The site on this bacterial DUF433 domain-containing protein poses a mixed chemical problem. A binder must cover nonpolar side chains on the target's helices while accommodating nearby charges and the exposed backbone of a C-terminal tail. The starting design is a helical minibinder of 75 residues. All complexes described here are computer models, and every binding outcome is predicted from them rather than measured.

Target sequence: MNSKVELLTRITQTPGQCGGRPCIRGMRIRVSDILEMLGENVTVSEILGDFPDLEAEDIQACLLFAARRTDFPRLTA

Starting binder: MSEEEEEEEEEEELAMEILDELIRHMDRFRREGDEERAERIYAIIIAAGVQLYGMPREEVEAYIEREMRRRRRRR

Predicted structure:
């Protein structure tokens, strides 16, 4: 079984939800929110503690999603 | 090799692919002169390697440096 395909199913993108941006399992948490927190040195443990519905695999899915894009999400200028 | 050992190898391969692709993005932004985005991706790579994959920080840093040097030699 291809675990990468399984991880990516955690990323949802639905018009009218999260402004149509990629989010985690239909939640109001965007992929860019996770990436921004990690880039600001918020720890994985802090993220999981702040969002108890998240799992470590959700964070991994965000990373895989971003890693595969040809244009990495802009995090701040 | 046990089933648990096979799963660990698959997880390590996924981890390395993610890190390699993130390093590619970081390298691209540095080449474009976007040091701010490159620094944020660097922090993301460190967080992933240390916190998700259990690598010592020094090991992740050495891996990044080795990959960056390898990419420069290809020019």
């Amino acid at each position: 079984m291809n675990s990468k395909v399984e991880l990516l199913t955690r990323i949802t993108q639905t018009p009218g939800q999260c402004g149509g941006r990629p989010c985690i399992r239909g939640m109001r948490i965007r992929v860019s929110d996770i990436l921004e927190m990690l880039g600001e040195n918020v720890t994985v443990s802090e993220i999981l503690g702040d969002f108890p519905d998240l799992e470590a695999e959700d964070i991994q899915a965000c990373l895989l999603f971003a890693a595969r894009r040809t244009d990495f999400p802009r995090l701040t200028a | 090799m046990s089933e648990e050992e096979e799963e660990e190898e698959e997880e390590e391969e996924l981890a390395m692919e993610i890190l390699d692709e993130l390093i590619r993005h970081m390298d691209r932004f540095r080449r474009e002169g976007d040091e701010e985005r490159a620094e944020r991706i660097y922090a993301i790579i460190i967080a992933a390697g240390v916190q998700l994959y259990g690598m010592p920080r020094e090991e992740v840093e050495a891996y990044i440096e080795r990959e960056m040097r390898r990419r420069r030699r290809r020019r």

Each variant makes replacements in the incumbent, the best binder so far, and is compared with it. Replacements carry forward only when a variant becomes the incumbent.

## Variant 1

I41V and Q51N shorten two side chains on binder helix 2. Ile41 rests on target Phe72, while Gln51 contacts target Thr43 and Val44 and hydrogen-bonds to the latter's backbone. Predicted affinity is essentially unchanged. Both smaller residues keep their packing partners, and the lost hydrogen bond appears dispensable here.

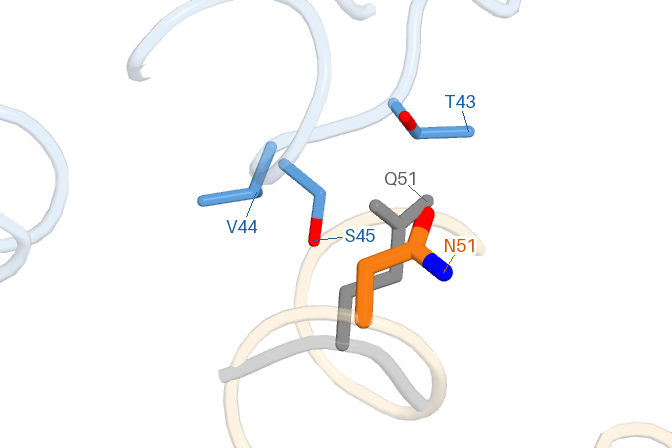
Q51N beside target Thr43, Val44 and Ser45, with the old side chain gray, the new one orange and target residues blue. These views use one predicted model apiece and draw its polar contacts as dashes; the discussion ignores those that don't recur across predictions.

## Variant 2

F29Y alters a binder ring lying against target Phe72, while E36R and A47I replace residues that graze target Ala77 and Leu38, respectively. The variant scores level with the incumbent. Tyr29 largely leaves Phe72, but Arg36 meets target Ala77 and Ile47 covers target Leu38 and Asn41. These gains and losses may cancel.

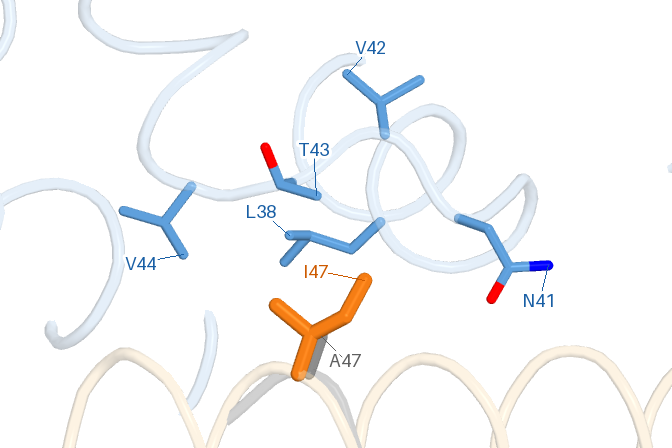
A47I with target Leu38 and Asn41 through Val44.

## Variant 3

A43F enlarges a binder residue facing target Gly39, and I44T puts a hydroxyl where isoleucine covers target Leu35, Leu38 and Gly39. Predicted affinity falls sharply, and no reliable binding pose emerges. Threonine plausibly suits this nonpolar patch poorly, although crowding by the rigid phenyl ring could also contribute.

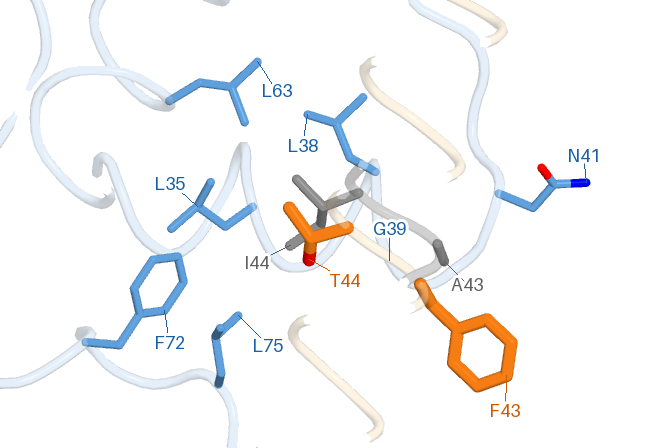
I44T and A43F among target residues including Leu35, Leu38 and Gly39.

## Variant 4

This variant combines H25Q, R28L and L52E. Binder His25 hydrogen-bonds to the backbone of target Ala67 and Arg69 and leans on Phe72; Arg28 skims the tail, and Leu52 contacts target Val44. The variant scores far below the incumbent and cannot be placed with confidence. Losing the histidine's fit and putting a carboxylate against valine are both possible causes.

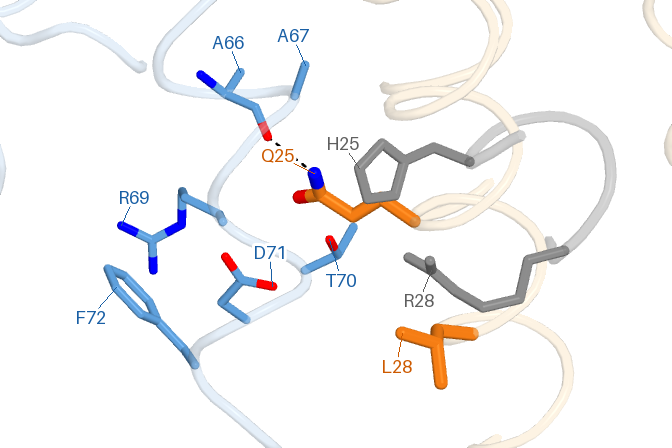
H25Q and R28L near target Ala67, Arg69 and Phe72.

## Variant 5

E36D, A47M and A48Q replace helix 2 residues that only brush target Ala77, Leu38 and Leu63, respectively. The result is expected to be a much weaker binder, and its pose is uncertain. The alanines may occupy tight spaces, with glutamine at binder position 48 a particular suspect because it brings bulk and polarity toward a leucine.

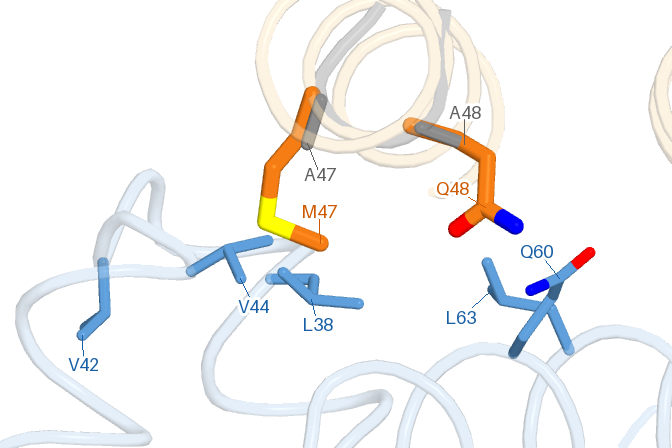
A47M and A48Q, laid onto the earlier design's pose, near target Leu38, Val44 and Leu63.

## Variant 6

Y53F removes the hydroxyl from a binder tyrosine that contacts and hydrogen-bonds to target Gln60, and P56A changes a loop residue with no persistent target contact. Predicted affinity rises, making this the incumbent. Phe53 only grazes Gln60, Ala56 stays off the target, and binder Glu17 gains contact with target Leu64. These contacts do not readily explain the gain, and neither replacement can be credited alone.

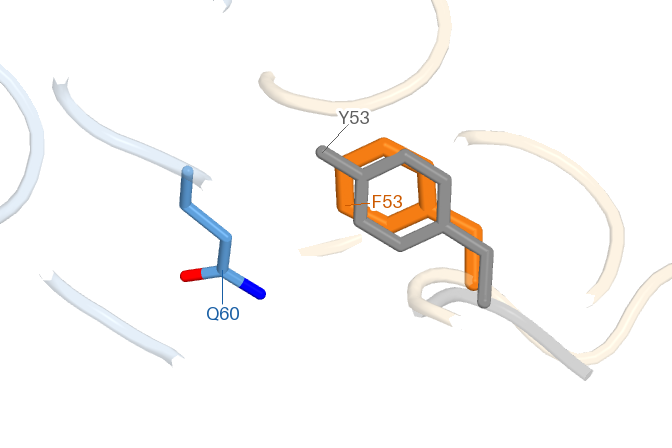
Y53F beside target Gln60.

## Variant 7

H25W replaces the histidine that now hydrogen-bonds to the backbone of target Ala66, Ala67 and Arg69, and R37E reverses a positive charge near target Arg74. The variant underperforms in silico. Trp25 lies on target Thr70, Asp71 and Phe72 without those bonds, and binder Leu22 loses target Ala67. Glu37 bonds to the backbone of target Leu75, and binder Asp34 pairs with Arg74. Those gains look favorable, so the tryptophan is the likelier liability.

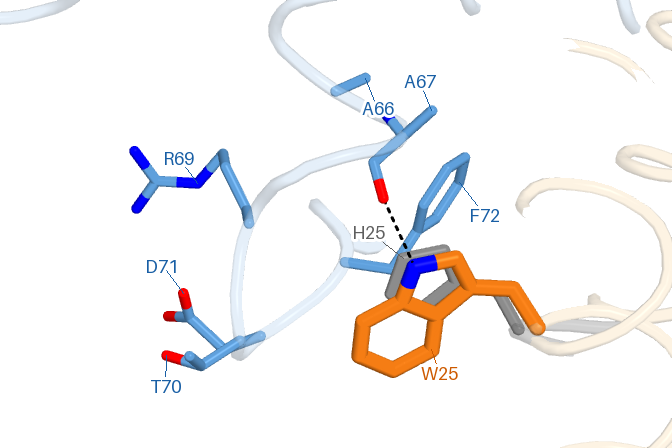
H25W with target Ala66, Ala67 and Arg69 through Phe72.

## Variant 8

R24N, R28L and Q51M come together. Binder Arg24 and Gln51 hydrogen-bond to the target backbone at Arg69 and Val44, respectively, while Arg28 skims the tail. The variant is far inferior by the score. Asn24 and Leu28 make no lasting contact, and Met51 reaches target Val44, Gln60 and Leu63 in a shifted pose. Binder Leu14 loses target Leu7 and Leu64, and binder Glu17 loses its salt bridge to target Lys4, suggesting a costly displacement of helix 1.

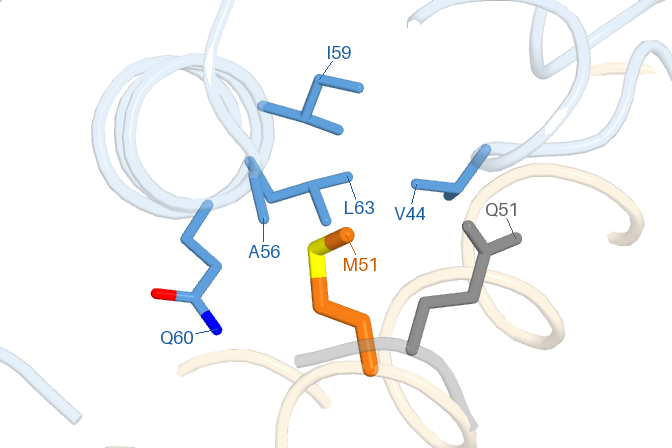
Q51M near target Val44, Gln60 and Leu63, with the old binder laid onto the new pose.

## Variant 9

R37G removes the positive side chain near target Arg74, and Q51F replaces the amide beside target Thr43 and Val44. Predicted affinity falls. Gly37 makes no stable contact, and Phe51 touches Val44 without a hydrogen bond while binder Leu52 loses it. The ring may displace its neighbor, and glycine may destabilize helix 2.

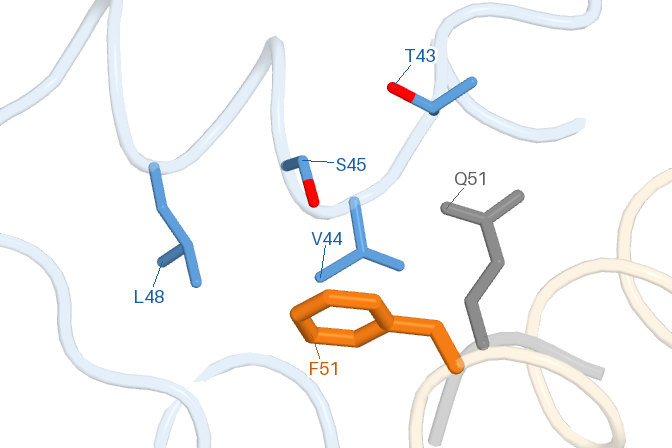
Q51F with target Thr43, Val44, Ser45 and Leu48.

## Variant 10

E13K and E17Q remove acids from helix 1, and A43R lengthens the residue facing target Gly39. Binder Glu13 grazes target Met1 and Lys4, while Glu17 forms salt bridges with target Lys4 and Arg68. The variant scores far below the incumbent. Gln17 keeps only a hydrogen bond to Lys4, Lys13 is disengaged, and Arg43 bonds to the Gly39 backbone. Lost charge complementarity along helix 1 is the probable cost.

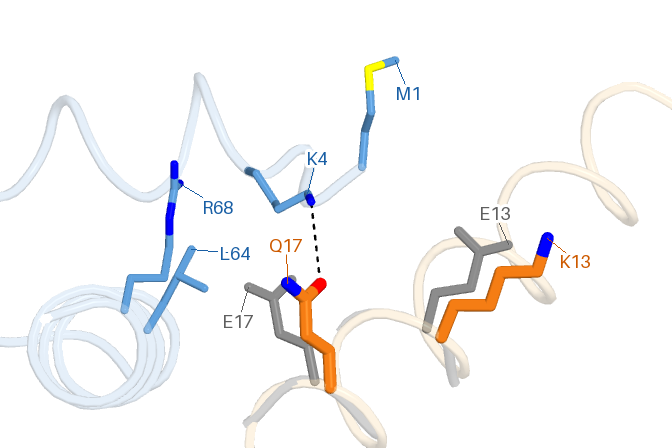
E17Q and E13K near target Met1, Lys4, Leu64 and Arg68.

## Variant 11

E10R and E21V replace helix 1 glutamates that lie against target Met1 and Ala67, respectively. Predicted affinity falls steeply, leaving no trustworthy pose. Removing acids and adding arginine may again be unfavorable opposite target Lys4 and Arg68, and valine is also a poorer helix former.

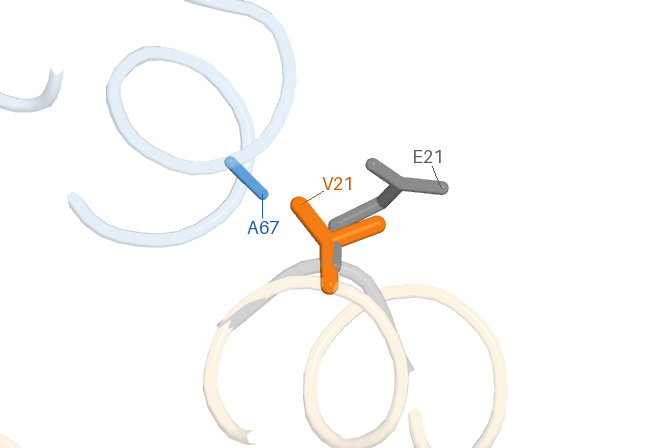
E21V beside target Ala67.

## Variant 12

R37Q neutralizes the charge near target Arg74, A43R again replaces the alanine against target Gly39, and R71L alters a noncontacting residue in helix 3. The variant outperforms the incumbent in silico and succeeds it. Gln37 lies along target Arg74 and Leu75, bonding to the Leu75 backbone, and binder Asp34 forms a salt bridge with Arg74. Arg43 bonds to the Gly39 backbone and contacts target Asn41. Relief of repulsion plausibly lets the tail settle, although no replacement is tested alone.

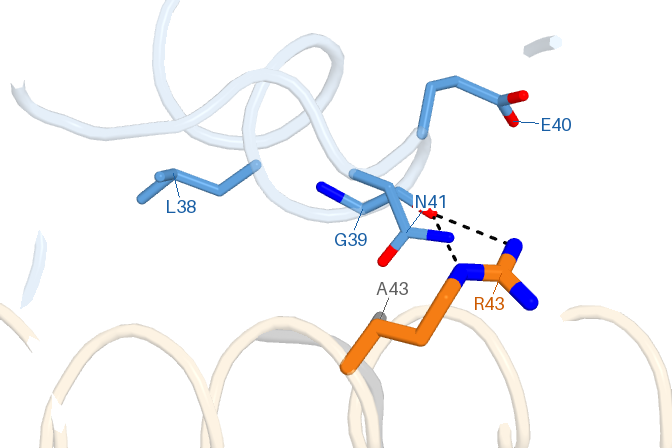
A43R with target Leu38, Gly39, Glu40 and Asn41.

## Variant 13

R40F accompanies E12R and M55I, both at noncontacting positions. Binder Arg40 pairs with target Glu40, bonds to the backbone of target Leu75 and lies along the tail's end. The score hardly moves. Phe40 rests against target Glu36, Gly39, Glu40 and Leu75, and binder Leu52 gains target Ile59, so new packing may offset the lost polar bonds.

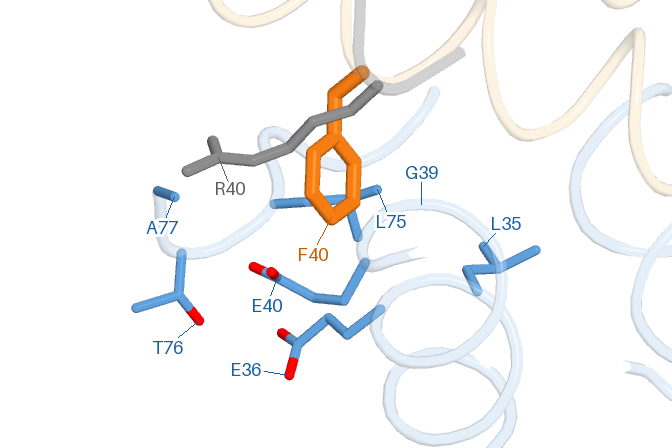
R40F near target Glu36, Gly39, Glu40 and Leu75.

## Variant 14

E13L and A47R change residues that lightly touch target Lys4 and Leu38, respectively. This variant is expected to be a weaker binder. Leu13 remains marginal, while Arg47 hydrogen-bonds to the backbone of target Leu38, Asn41 and Val42. However, binder Arg40 loses its salt bridge and binder Arg43 leaves Asn41. Another arginine may disturb these neighbors, and the lost helix 1 acid may also matter.

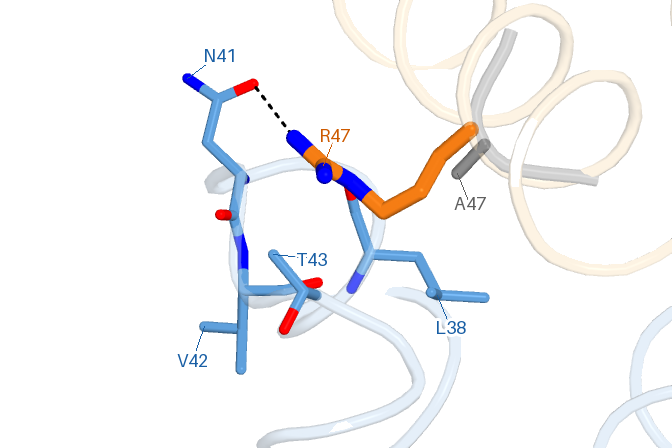
A47R with target Leu38, Asn41, Val42 and Thr43.

## Variant 15

R40F, I41V and A48G replace the arginine linking target Glu40 to the tail, the isoleucine on target Phe72 and the alanine near target Leu63. The variant is inferior by the score. Phe40 sits as in variant 13, Val41 keeps Phe72, and Gly48 still grazes Leu63. Glycine may loosen the helix, or R40F and I41V, each tolerated in other company, may combine poorly.

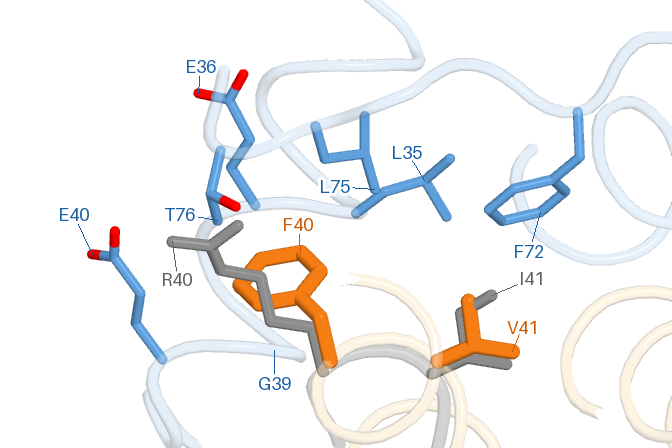
R40F and I41V near target Glu40, Phe72 and Leu75.

## Variant 16

D34N neutralizes the binder loop residue paired with target Arg74, and Q37I replaces the glutamine bonded to the backbone of target Leu75. Predicted affinity falls. Neither new residue holds the target, and binder Arg40 loses target Thr76. This supports a role for polar contacts with the tail, without separating the two positions.

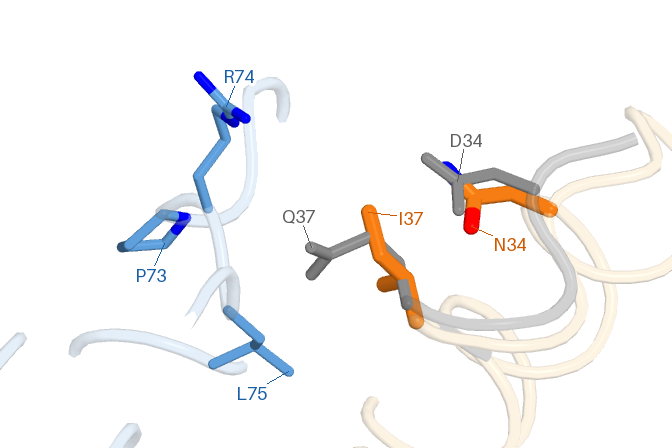
Q37I and D34N beside target Pro73, Arg74 and Leu75.

## Variant 17

D27F, at a noncontacting helix 1 position, joins R40F and I41V, which again replace partners of target Glu40 and Phe72. The variant scores below the incumbent. Phe27 stays off the target, Val41 retains Phe72, and Phe40 additionally reaches target Leu35, while binder Phe53 loses target Gln60. A decline without glycine adds suspicion to the R40F and I41V pairing, though Phe27 could carry its own cost.

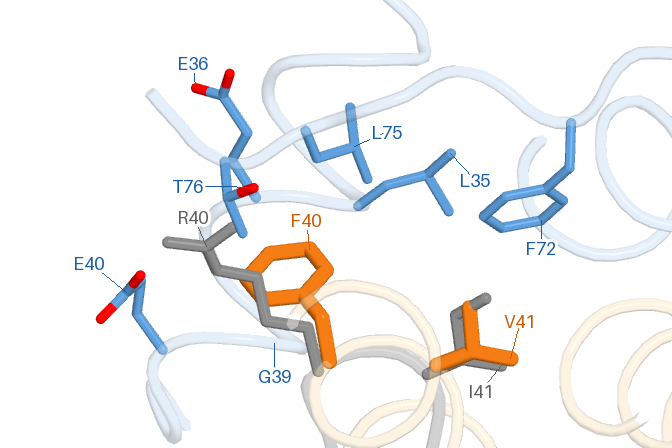
R40F and I41V with target Leu35, Glu40, Phe72 and Leu75.

## Variant 18

A47E places an acid where alanine brushes target Leu38, and F53W enlarges the ring that now contacts target Gln60. The variant underperforms in silico. Glu47 bonds to the backbone of target Val44 and contacts target Thr43, but binder Gln51 loses Thr43, and binder Arg43 loses packing against target Gly39 and Asn41. Trp53 only skims Gln60. The new bond probably fails to repay the disrupted packing.

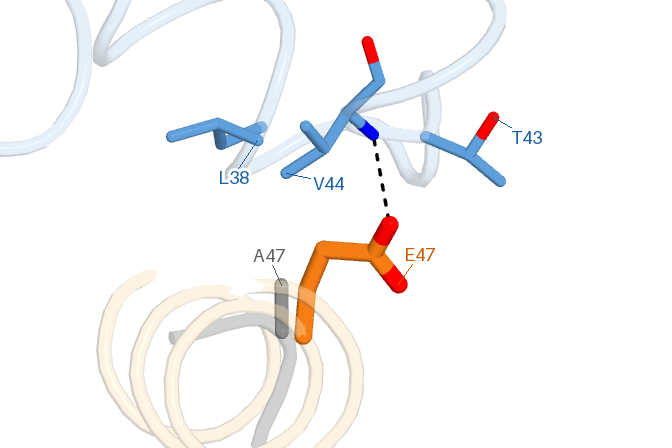
A47E beside target Leu38, Thr43 and Val44.

## The final design and what the target favors

Variant 12 is the best design overall, carrying R37Q, A43R, Y53F, P56A and R71L. It scores far above the starting design, and its interface is modelled with confidence.

Final binder: MSEEEEEEEEEEELAMEILDELIRHMDRFRREGDEEQAERIYRIIIAAGVQLFGMAREEVEAYIEREMRRLRRRR

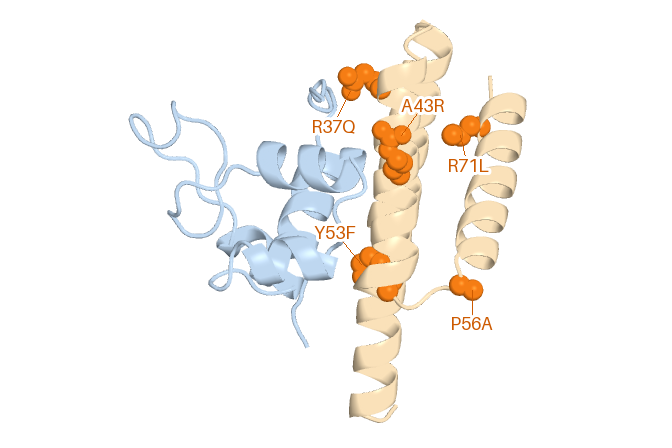
The final complex, with the target pale blue, the binder pale orange and side chains that differ from the start as orange spheres.

The predictions favor keeping a nonpolar center. Binder Leu14 and Ile18 cover the region around target Leu64, binder Leu22 and Ile41 meet target Phe72, binder Ile44 covers target Leu35 and Leu38, and binder Leu52 rests on target Val44. Beside target Gln60, the best design has Phe53, which arrives together with Ala56.

Around this center, the models favor acids on helix 1, notably Glu17 opposite target Lys4 and Arg68, and binder His25 against the target backbone where the tail begins. Near target Arg74, they prefer binder Asp34 and a neutral, polar Gln37. Binder Arg40 and Arg43 add backbone hydrogen bonds, although phenylalanine can be tolerated at position 40. Either amide appears acceptable at binder position 51.

The predictions disfavor variants that strip acids from helix 1, put polar groups at binder positions 44, 48 or 52, introduce glycine into helix 2, or place a charge at 47 or a large nonpolar residue at 51. Because replacements always come in groups, each of these assignments remains an inference. Throughout, a new contact must be weighed against the neighboring contacts it displaces.